# Fitting a nanobody to a PqqD family chaperone

The surface this nanobody covered on its target, a PqqD family peptide modification chaperone, had two parts. Strands offered hydrophobic side chains and backbone for hydrogen bonding, while nearby helices mixed nonpolar and charged residues.

Target sequence: MIGRVNMTIALEDKVQRHTELVFAHMGNEVVMMSEDQSDYLGLNGVASRIWEMLEQPLAVDVVCTKLQQEFEVSKEQCEQDVLLFLNEMQQRNLIQVLSS

Starting nanobody: EVQLVESGGGVVQPGGSLRLSCAASGFTFSDYYMSWVRQAPGKGPEWVSSINDDGRKMLYADSVKGRFTISRDNSKNTLYLQMNSLRPEDTALYYCARDLVTRGRGYYTVRIDHSSQGTLVTVSS

The predicted pose of the binder on its target:
């Protein structure tokens, strides 16, 4: 929808996946069908874990902390990768930034 | 020229089984994800199942899970859909589709870029 303002997500922002999305699992990967079923989006293993965490609202820095408990990654790299991923998901209307 | 030619449709009683085949040519079959889509009379297309390029990852619509099995034989350039425990609501035109995969950071998208003309499956008592 033209006219929607997409803000760059920061570490202190609280994010959550949109509640009306239909998704499934293909192995350990989350898969989401488009509304018209003409395409789907698949998430890799790490991204699928982020997706599962975001059933509930979470601050981005908390997401990064939880990921570091599960995966061997530096804080700096984790934050960079997570922010890039979440901004792409926001542009696709898959997650939302919540007002605190 | 990309060609997808399906076969195996027909008329079957409820509870019966059919196996659909889709023969692919004009592209490197083993490089592509593939899908089955169906369209019931008077309805829009409904995605049924997808399979990745090496055949090891499969995805099913909830309406067919446990009854249908997607598979592929890359040595024969052929996609399959085994349909068991068929119900009247499975009546539709079934077609196979080649899927284009585009990769991003942490995700990928899969989009139909070519499809066959379809084969009719009728499930009636």
């Amino acid at each position: 929808m033209i006219g929607r303002v997409n803000m760059t997500i920061a570490l202190e922002d609280k994010v959550q996946r949109h509640t009306e999305l239909v998704f499934a699992h293909m192995g350990n990967e989350v898969v989401m069908m488009s509304e018209d079923q003409s395409d789907y989006l698949g998430l890799n293993g790490v991204a699928s874990r982020i997706w599962e965490m975001l059933e509930q609202p979470l601050a981005v820095d908390v997401v990064c902390t939880k990921l570091q408990q599960e995966f061997e990654v530096s804080k700096e790299q984790c934050e960079q990768d997570v922010l890039l991923f979440l901004n792409e998901m926001q542009q696709r209307n898959l997650i939302q930034v919540l007002s605190s | 020229e990309v060609q997808l030619v399906e076969s195996g449709g027909g008329v079957v009683q409820p509870g019966g089984s059919l196996r659909l085949s889709c023969a692919a040519s004009g592209f490197t079959f083993s490089d592509y994800y593939m899908s089955w889509v169906r369209q019931a009379p008077g309805k829009g297309p409904e995605w049924v199942s997808s399979i990745n390029d090496d055949g090891r990852k499969m995805l099913y619509a909830d309406s067919v899970k446990g009854r249908f099995t997607i598979s592929r034989d890359n040595s024969k350039n052929t996609l399959y859909l085994q349909m068991n425990s068929l119900r009247p609501e499975d009546t539709a035109l079934y077609y196979c589709a080649r899927d284009l995969v585009t990769r991003g950071r942490g995700y990928y998208t899969v989009r139909i870029d070519h499809s066959s003309q379809g084969t009719l499956v009728t499930v009636s008592s």

All structures and outcomes here were computed, and none was tested experimentally. Numbering is sequential along each chain, with no antibody scheme applied.

At the start, the binder's Trp47 lay against target Met33 and Gln37. In its second antigen-binding loop, CDR2, Ser50 touched target Tyr40, Lys57 formed a salt bridge with target Glu29, and Leu59 rested on target Met26 and Val31. Further along, binder Gly106, Tyr108 and Val110 made backbone hydrogen bonds with target Asn44, Gly42 and Tyr40, respectively, while binder Arg105 and Tyr107 reached the helices. Each mutant was built on the best design so far.

## 1. S50R and L59K

Against the target, the S50R/L59K mutant was predicted to perform worse than the starting design. It had no reliable bound pose, so its contacts were unknown. Long, positively charged side chains may have been a poor match for the target's Met26, Val31 and Tyr40.

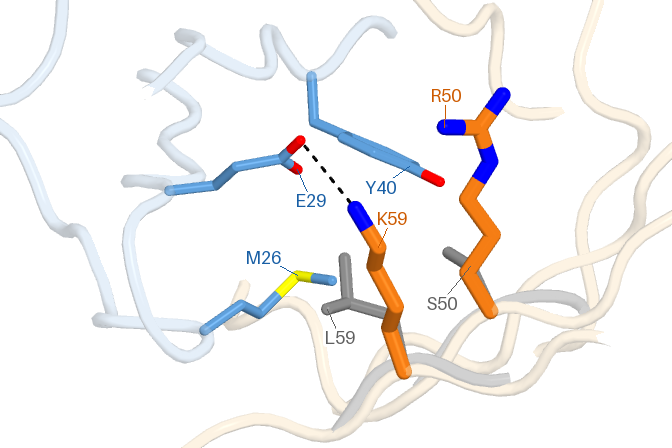
S50R and L59K near target Met26, Glu29 and Tyr40 (blue), with the old side chains (gray) overlaid on the new (orange). In every panel, a dashed line is a polar contact in that particular model; the discussion ignores those that don't recur across predictions.

## 2. Y33Q and L59I

Together, Y33Q and L59I weakened predicted affinity. Binder position 33 only grazed target Tyr40 before and after. Ile59 gave up leucine's packing on target Met26 and Val31, a loss that may have outweighed gains elsewhere, including a backbone hydrogen bond from binder Ile112 to target Ser38.

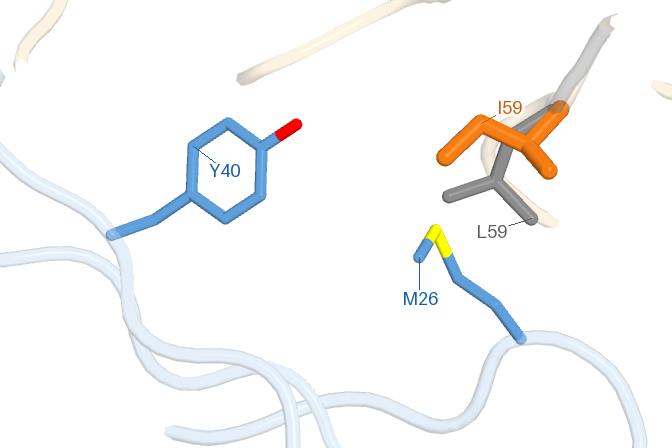
L59I beside target Met26 and Tyr40, with the old binder overlaid.

## 3. T102I

Adding T102I to the binder was expected to make binding much weaker. Thr102, in CDR3, had made no lasting contact with the target, and the mutant could not be placed with confidence. The contacts did not explain the drop.

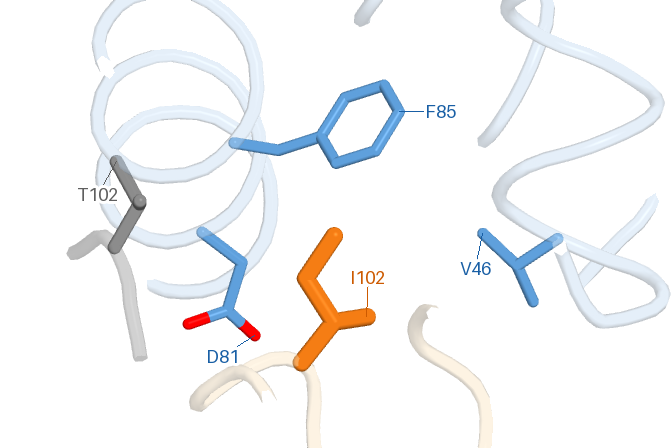
T102I with target Val46, Asp81 and Phe85, the old binder superimposed.

## 4. K57P and L59F

The mutations were K57P and L59F, and the predicted effect was a tighter hold on the target. Pro57 lost the salt bridge to target Glu29 and only brushed Met26. Phe59 kept leucine's contacts and also reached target Tyr40, which gained packing from binder Trp47 and a hydrogen bond from binder Ser50.

A closer fit around that tyrosine plausibly repaid the lost charge pair. Both mutations were carried forward.

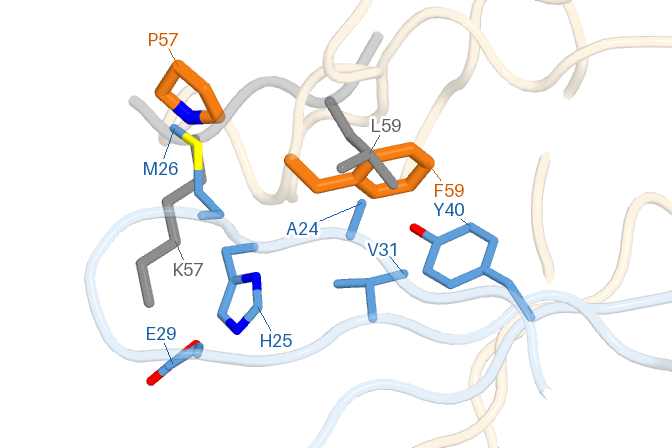
K57P and L59F among target Met26, Glu29, Val31 and Tyr40.

## 5. D53E, P57R, F59L and L100E

With D53E, P57R, F59L and L100E, the binder's modelled hold loosened. Arg57 restored the salt bridge to target Glu29, Leu59 kept phenylalanine's partners, and neither new glutamate made steady contact. Binder Trp47, however, stopped packing against target Asp39 and Tyr40. Regaining the salt bridge was not enough to offset the other changes.

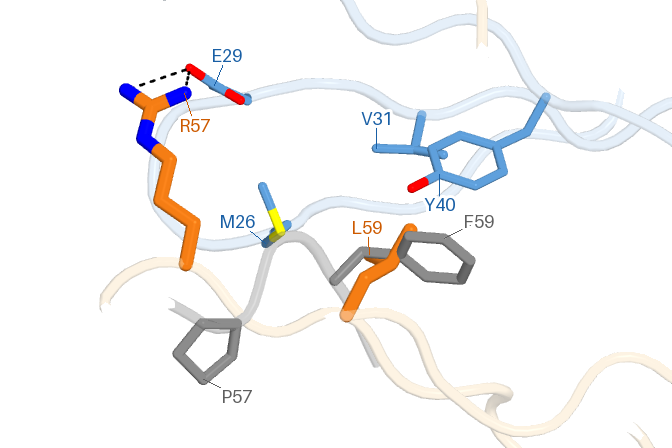
P57R and F59L with target Met26, Glu29, Val31 and Tyr40.

## 6. S50I, P57L, M58Y and F59I

Carrying S50I, P57L, M58Y and F59I, the modelled complex appeared far less stable than that of the best design so far. Ile50 lacked serine's hydroxyl and lost both the hydrogen bond and the packing with target Tyr40. Ile59 retained only target Met26, while Leu57 and Tyr58 found no steady partner. CDR2 seemed to have largely let go.

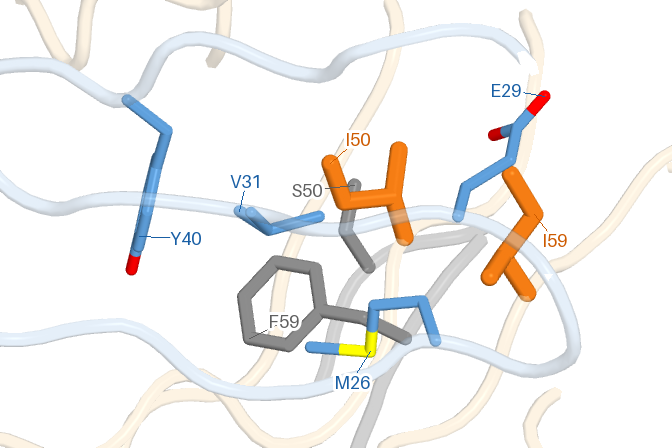
S50I and F59I with target Met26, Glu29, Val31 and Tyr40.

## 7. F59I

The F59I mutant was predicted to perform better against the target than the best design so far. Ile59 left target Met26 but kept Val31 and Tyr40. Binder Met58 settled against Tyr40 too, and binder Tyr107 regained a hydrogen bond to target Arg92.

Isoleucine had appeared here in unsuccessful combinations, so its value probably depended on its neighbours. It was kept alongside Pro57.

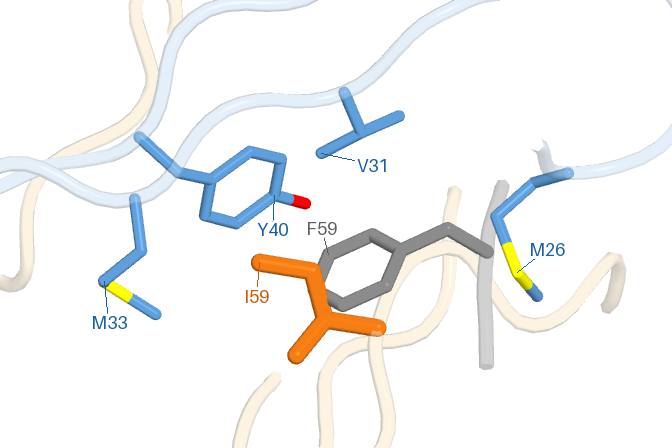
F59I among target Met26, Val31, Met33 and Tyr40.

## 8. Y33H, S50N, R56F and I59N

The combination of Y33H, S50N, R56F and I59N sharply weakened predicted affinity. No dependable pose emerged. Binder Tyr33 and Arg56 had made little or no contact, whereas Ser50 and Ile59 had both engaged target Tyr40. That made the polar asparagines plausible culprits, though neither was tested alone.

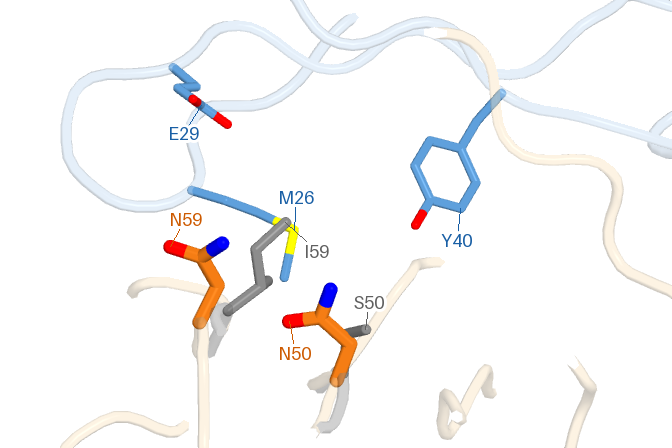
S50N and I59N near target Met26, Glu29 and Tyr40, with the old binder overlaid.

## 9. M58I, I59F, T102I and G106L

Adding M58I, I59F, T102I and G106L was expected to make binding tighter. Leu106 kept glycine's backbone hydrogen bond to target Asn44 and laid its new side chain against Val46, Asp81 and Phe85 on the helices. Binder Tyr107 gained target Leu43 and Phe85 but lost Arg92. On the strands, Ile58 and Phe59 both covered target Val31 and Tyr40, with Phe59 also reaching Met33.

Ile102, damaging alone earlier, made no steady contact. Burying more nonpolar surface in both areas probably helped, but no single mutation could be credited. All four were carried forward.

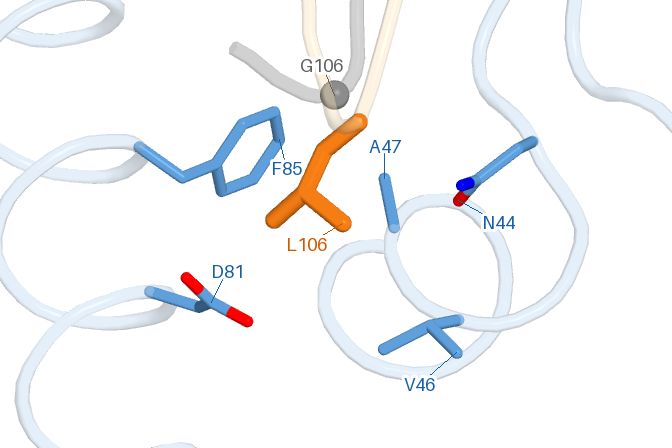
G106L with target Asn44, Val46, Asp81 and Phe85.

## 10. S50A and I58F

The computed effect of S50A and I58F was a much looser hold. Ala50 still touched target Tyr40 but had no hydroxyl to bond with it. Phe58 added target Met26, yet binder Phe59 lost target Tyr40, and binder Trp47 lost its backbone hydrogen bond to target Gln37. The missing hydroxyl, the extra bulk or both could have been responsible.

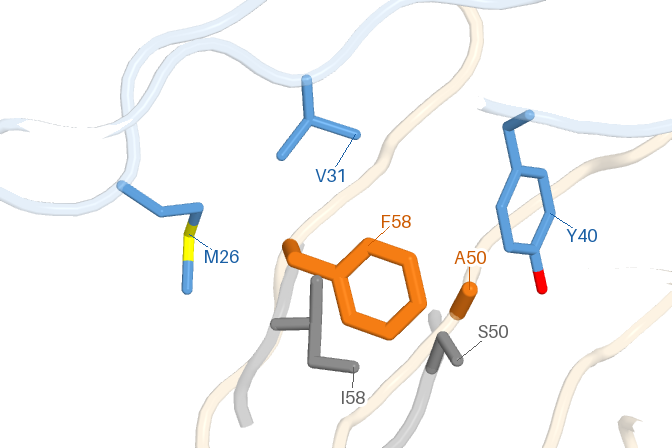
S50A and I58F beside target Met26, Val31 and Tyr40.

## 11. F59L and T109V

With F59L and T109V, the predicted hold on the target loosened. The smaller Leu59 kept target Tyr40 but lost Val31 and Met33. Val109 touched target Asp39, where threonine had touched Leu41. Binder Arg111 also came close to target Arg92, a potentially repulsive pairing of positive charges.

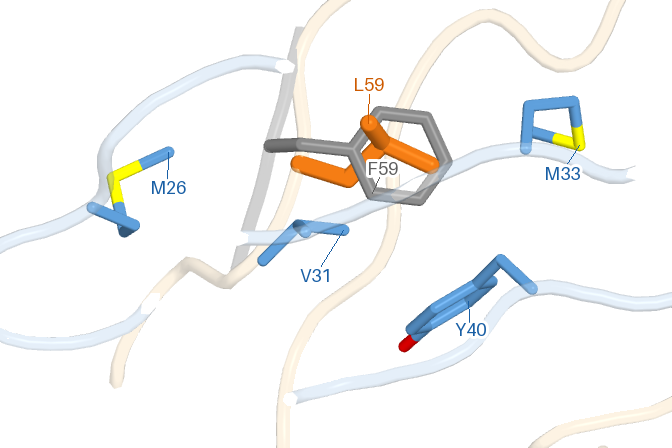
F59L among target Met26, Val31, Met33 and Tyr40.

## 12. F59K

Carrying F59K, the computed complex looked far less stable than that of the best design so far. Lys59 lay along target Met26, Val31 and Tyr40 but missed Met33, and binder Trp47, Ile58 and Thr109 all lost contacts. Lysine's hydrocarbon stem can pack, but bringing its charge onto this greasy patch was probably costly.

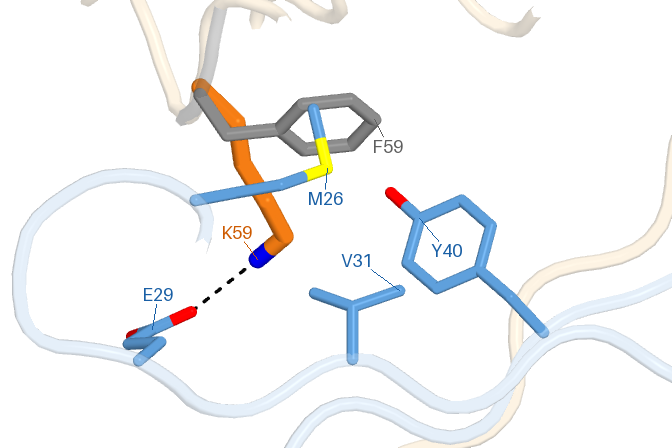
F59K near target Met26, Glu29, Val31 and Tyr40, with the old binder superimposed.

## 13. Y33H, F59L, L100E and R111E

The mutant with Y33H, F59L, L100E and R111E was predicted to perform far worse than the best design so far. His33 gained a hydrogen bond to target Tyr40 while binder Ser50 lost its own, and Leu59 held only target Val31. The glutamates made little or no contact. The new bond apparently could not make up for the poorer CDR2 fit or the added negative charge.

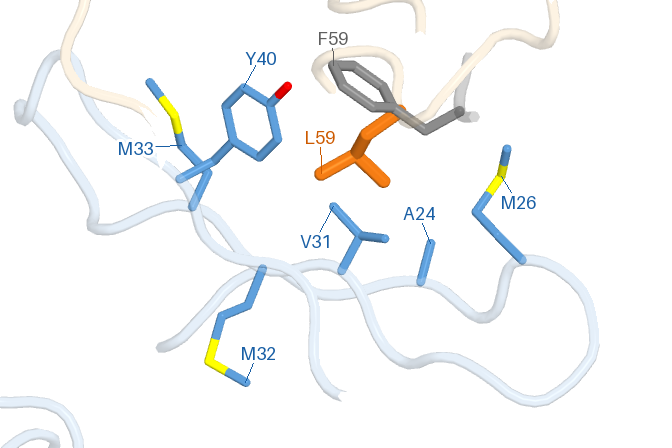
F59L with target Met26, Val31, Met33 and Tyr40.

## 14. I58L and F59L

Pairing I58L with F59L greatly weakened predicted affinity. Leu58 merely skimmed the target residues that isoleucine had packed against, and Leu59 kept target Met33 and Tyr40 but lost Val31. Both positions remained hydrophobic, which suggested that shape mattered as well.

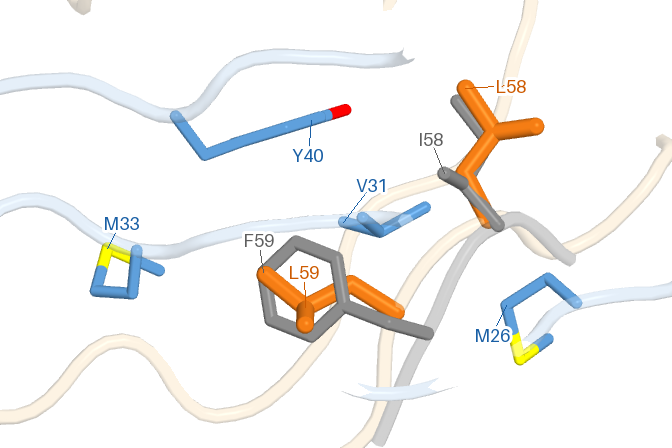
I58L and F59L beside target Met26, Val31, Met33 and Tyr40.

## 15. P57K, I58M, F59L and Y107W

Introducing P57K, I58M, F59L and Y107W was expected to make binding much weaker. Binder positions 57 to 59, back at their starting residues, made no steady contact, and Ser50 parted from target Tyr40. Trp107 gained target Leu84 but lost Leu43, Met89 and tyrosine's hydrogen bond to Glu88. Damage on either the strands or the helices could have explained the result.

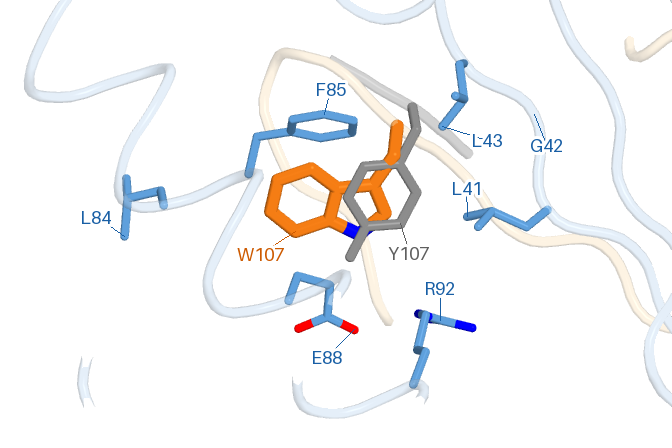
Y107W among target Leu41, Leu43, Leu84, Phe85 and Glu88.

## 16. F59M

The only mutation was F59M, and the modelled hold was much looser. Met59 kept target Val31 and Met33 but lost Tyr40, with no contact changes elsewhere. In this setting, a flexible chain seemed a poor substitute for a flat ring lying against the tyrosine.

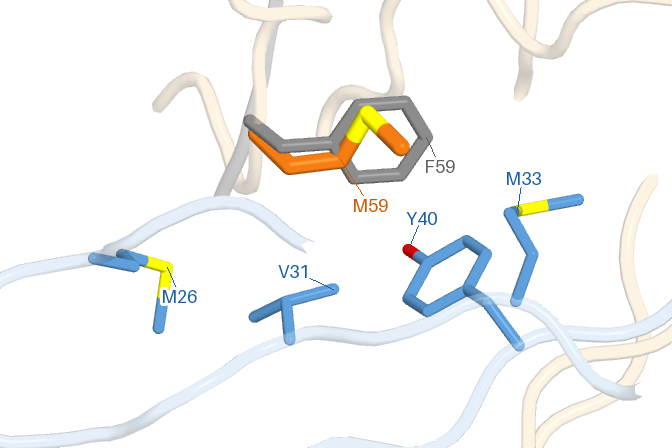
F59M beside target Met26, Val31, Met33 and Tyr40.

## 17. S50F and F59M

With S50F and F59M, the binder's predicted hold loosened greatly. Phe50 touched target Tyr40 without serine's hydrogen bond, and Met59 lost target Met33. Binder Ile58 slipped off Tyr40, and binder Trp47 lost its bond to target Gln37. A ring at position 50 did not rescue F59M and may have crowded its neighbours.

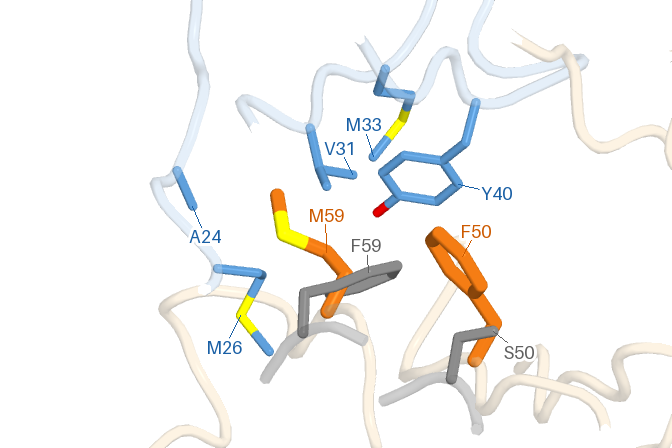
S50F and F59M with target Met26, Val31, Met33 and Tyr40.

## 18. I58W

Carrying I58W, the modelled complex appeared far less stable than that of the best design so far. Trp58 still covered target Val31 and Tyr40, but binder Ser50 and Phe59 stopped packing against target Tyr40 and Met33, respectively. Binder Trp47 again lost its bond to target Gln37. The large indole probably displaced the surrounding residues.

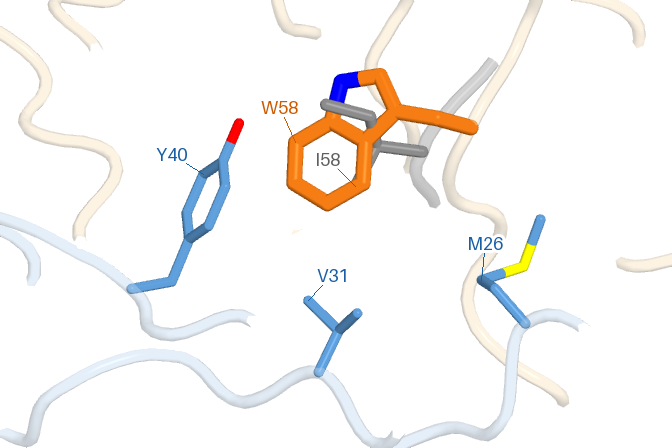
I58W near target Met26, Val31 and Tyr40.

## What this target wants from a binder

The best design overall was mutant 9, which differed from the start by K57P, M58I, L59F, T102I and G106L. It was predicted to bind far better than the starting nanobody, with a confidently modelled interface.

Final sequence: EVQLVESGGGVVQPGGSLRLSCAASGFTFSDYYMSWVRQAPGKGPEWVSSINDDGRPIFYADSVKGRFTISRDNSKNTLYLQMNSLRPEDTALYYCARDLVIRGRLYYTVRIDHSSQGTLVTVSS

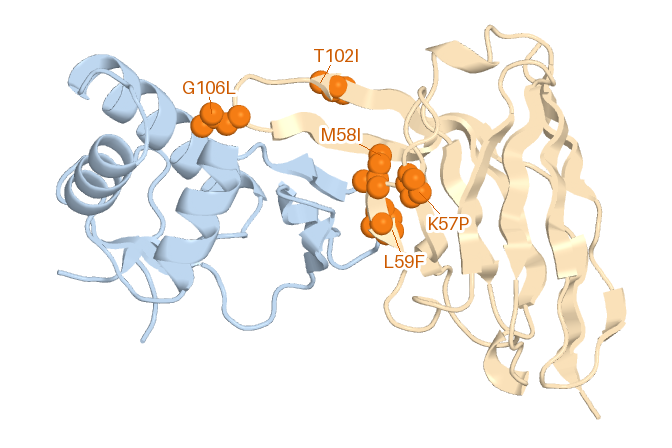
The final complex, with the target pale blue, the binder pale orange and the side chains that differ from the start as orange spheres.

On the strands, the predictions favored a snug hydrophobic cluster over target Val31, Met33 and Tyr40. The binder supplied it with Trp47, a branched isoleucine at 58 and an aromatic phenylalanine at 59, beside a small, hydrogen-bonding serine at 50. Isoleucine did better at 59 in an earlier design carrying Met58, so these neighbours are best chosen together.

Toward the helices, the favored design kept backbone hydrogen bonds from binder positions 106, 108 and 110, and a salt bridge from Arg105 to target Asp81. A nonpolar Leu106 covered target Val46 and Phe85, while Tyr107 combined ring packing with a hydrogen bond to target Glu88. These positions were never mutated alone, so their individual value is less certain.

The predictions argued against charge or methionine at binder position 59, bulky rings at 58, and combinations that replaced Ser50. They favored preserving the fit around target Tyr40, even at the price of the salt bridge to target Glu29.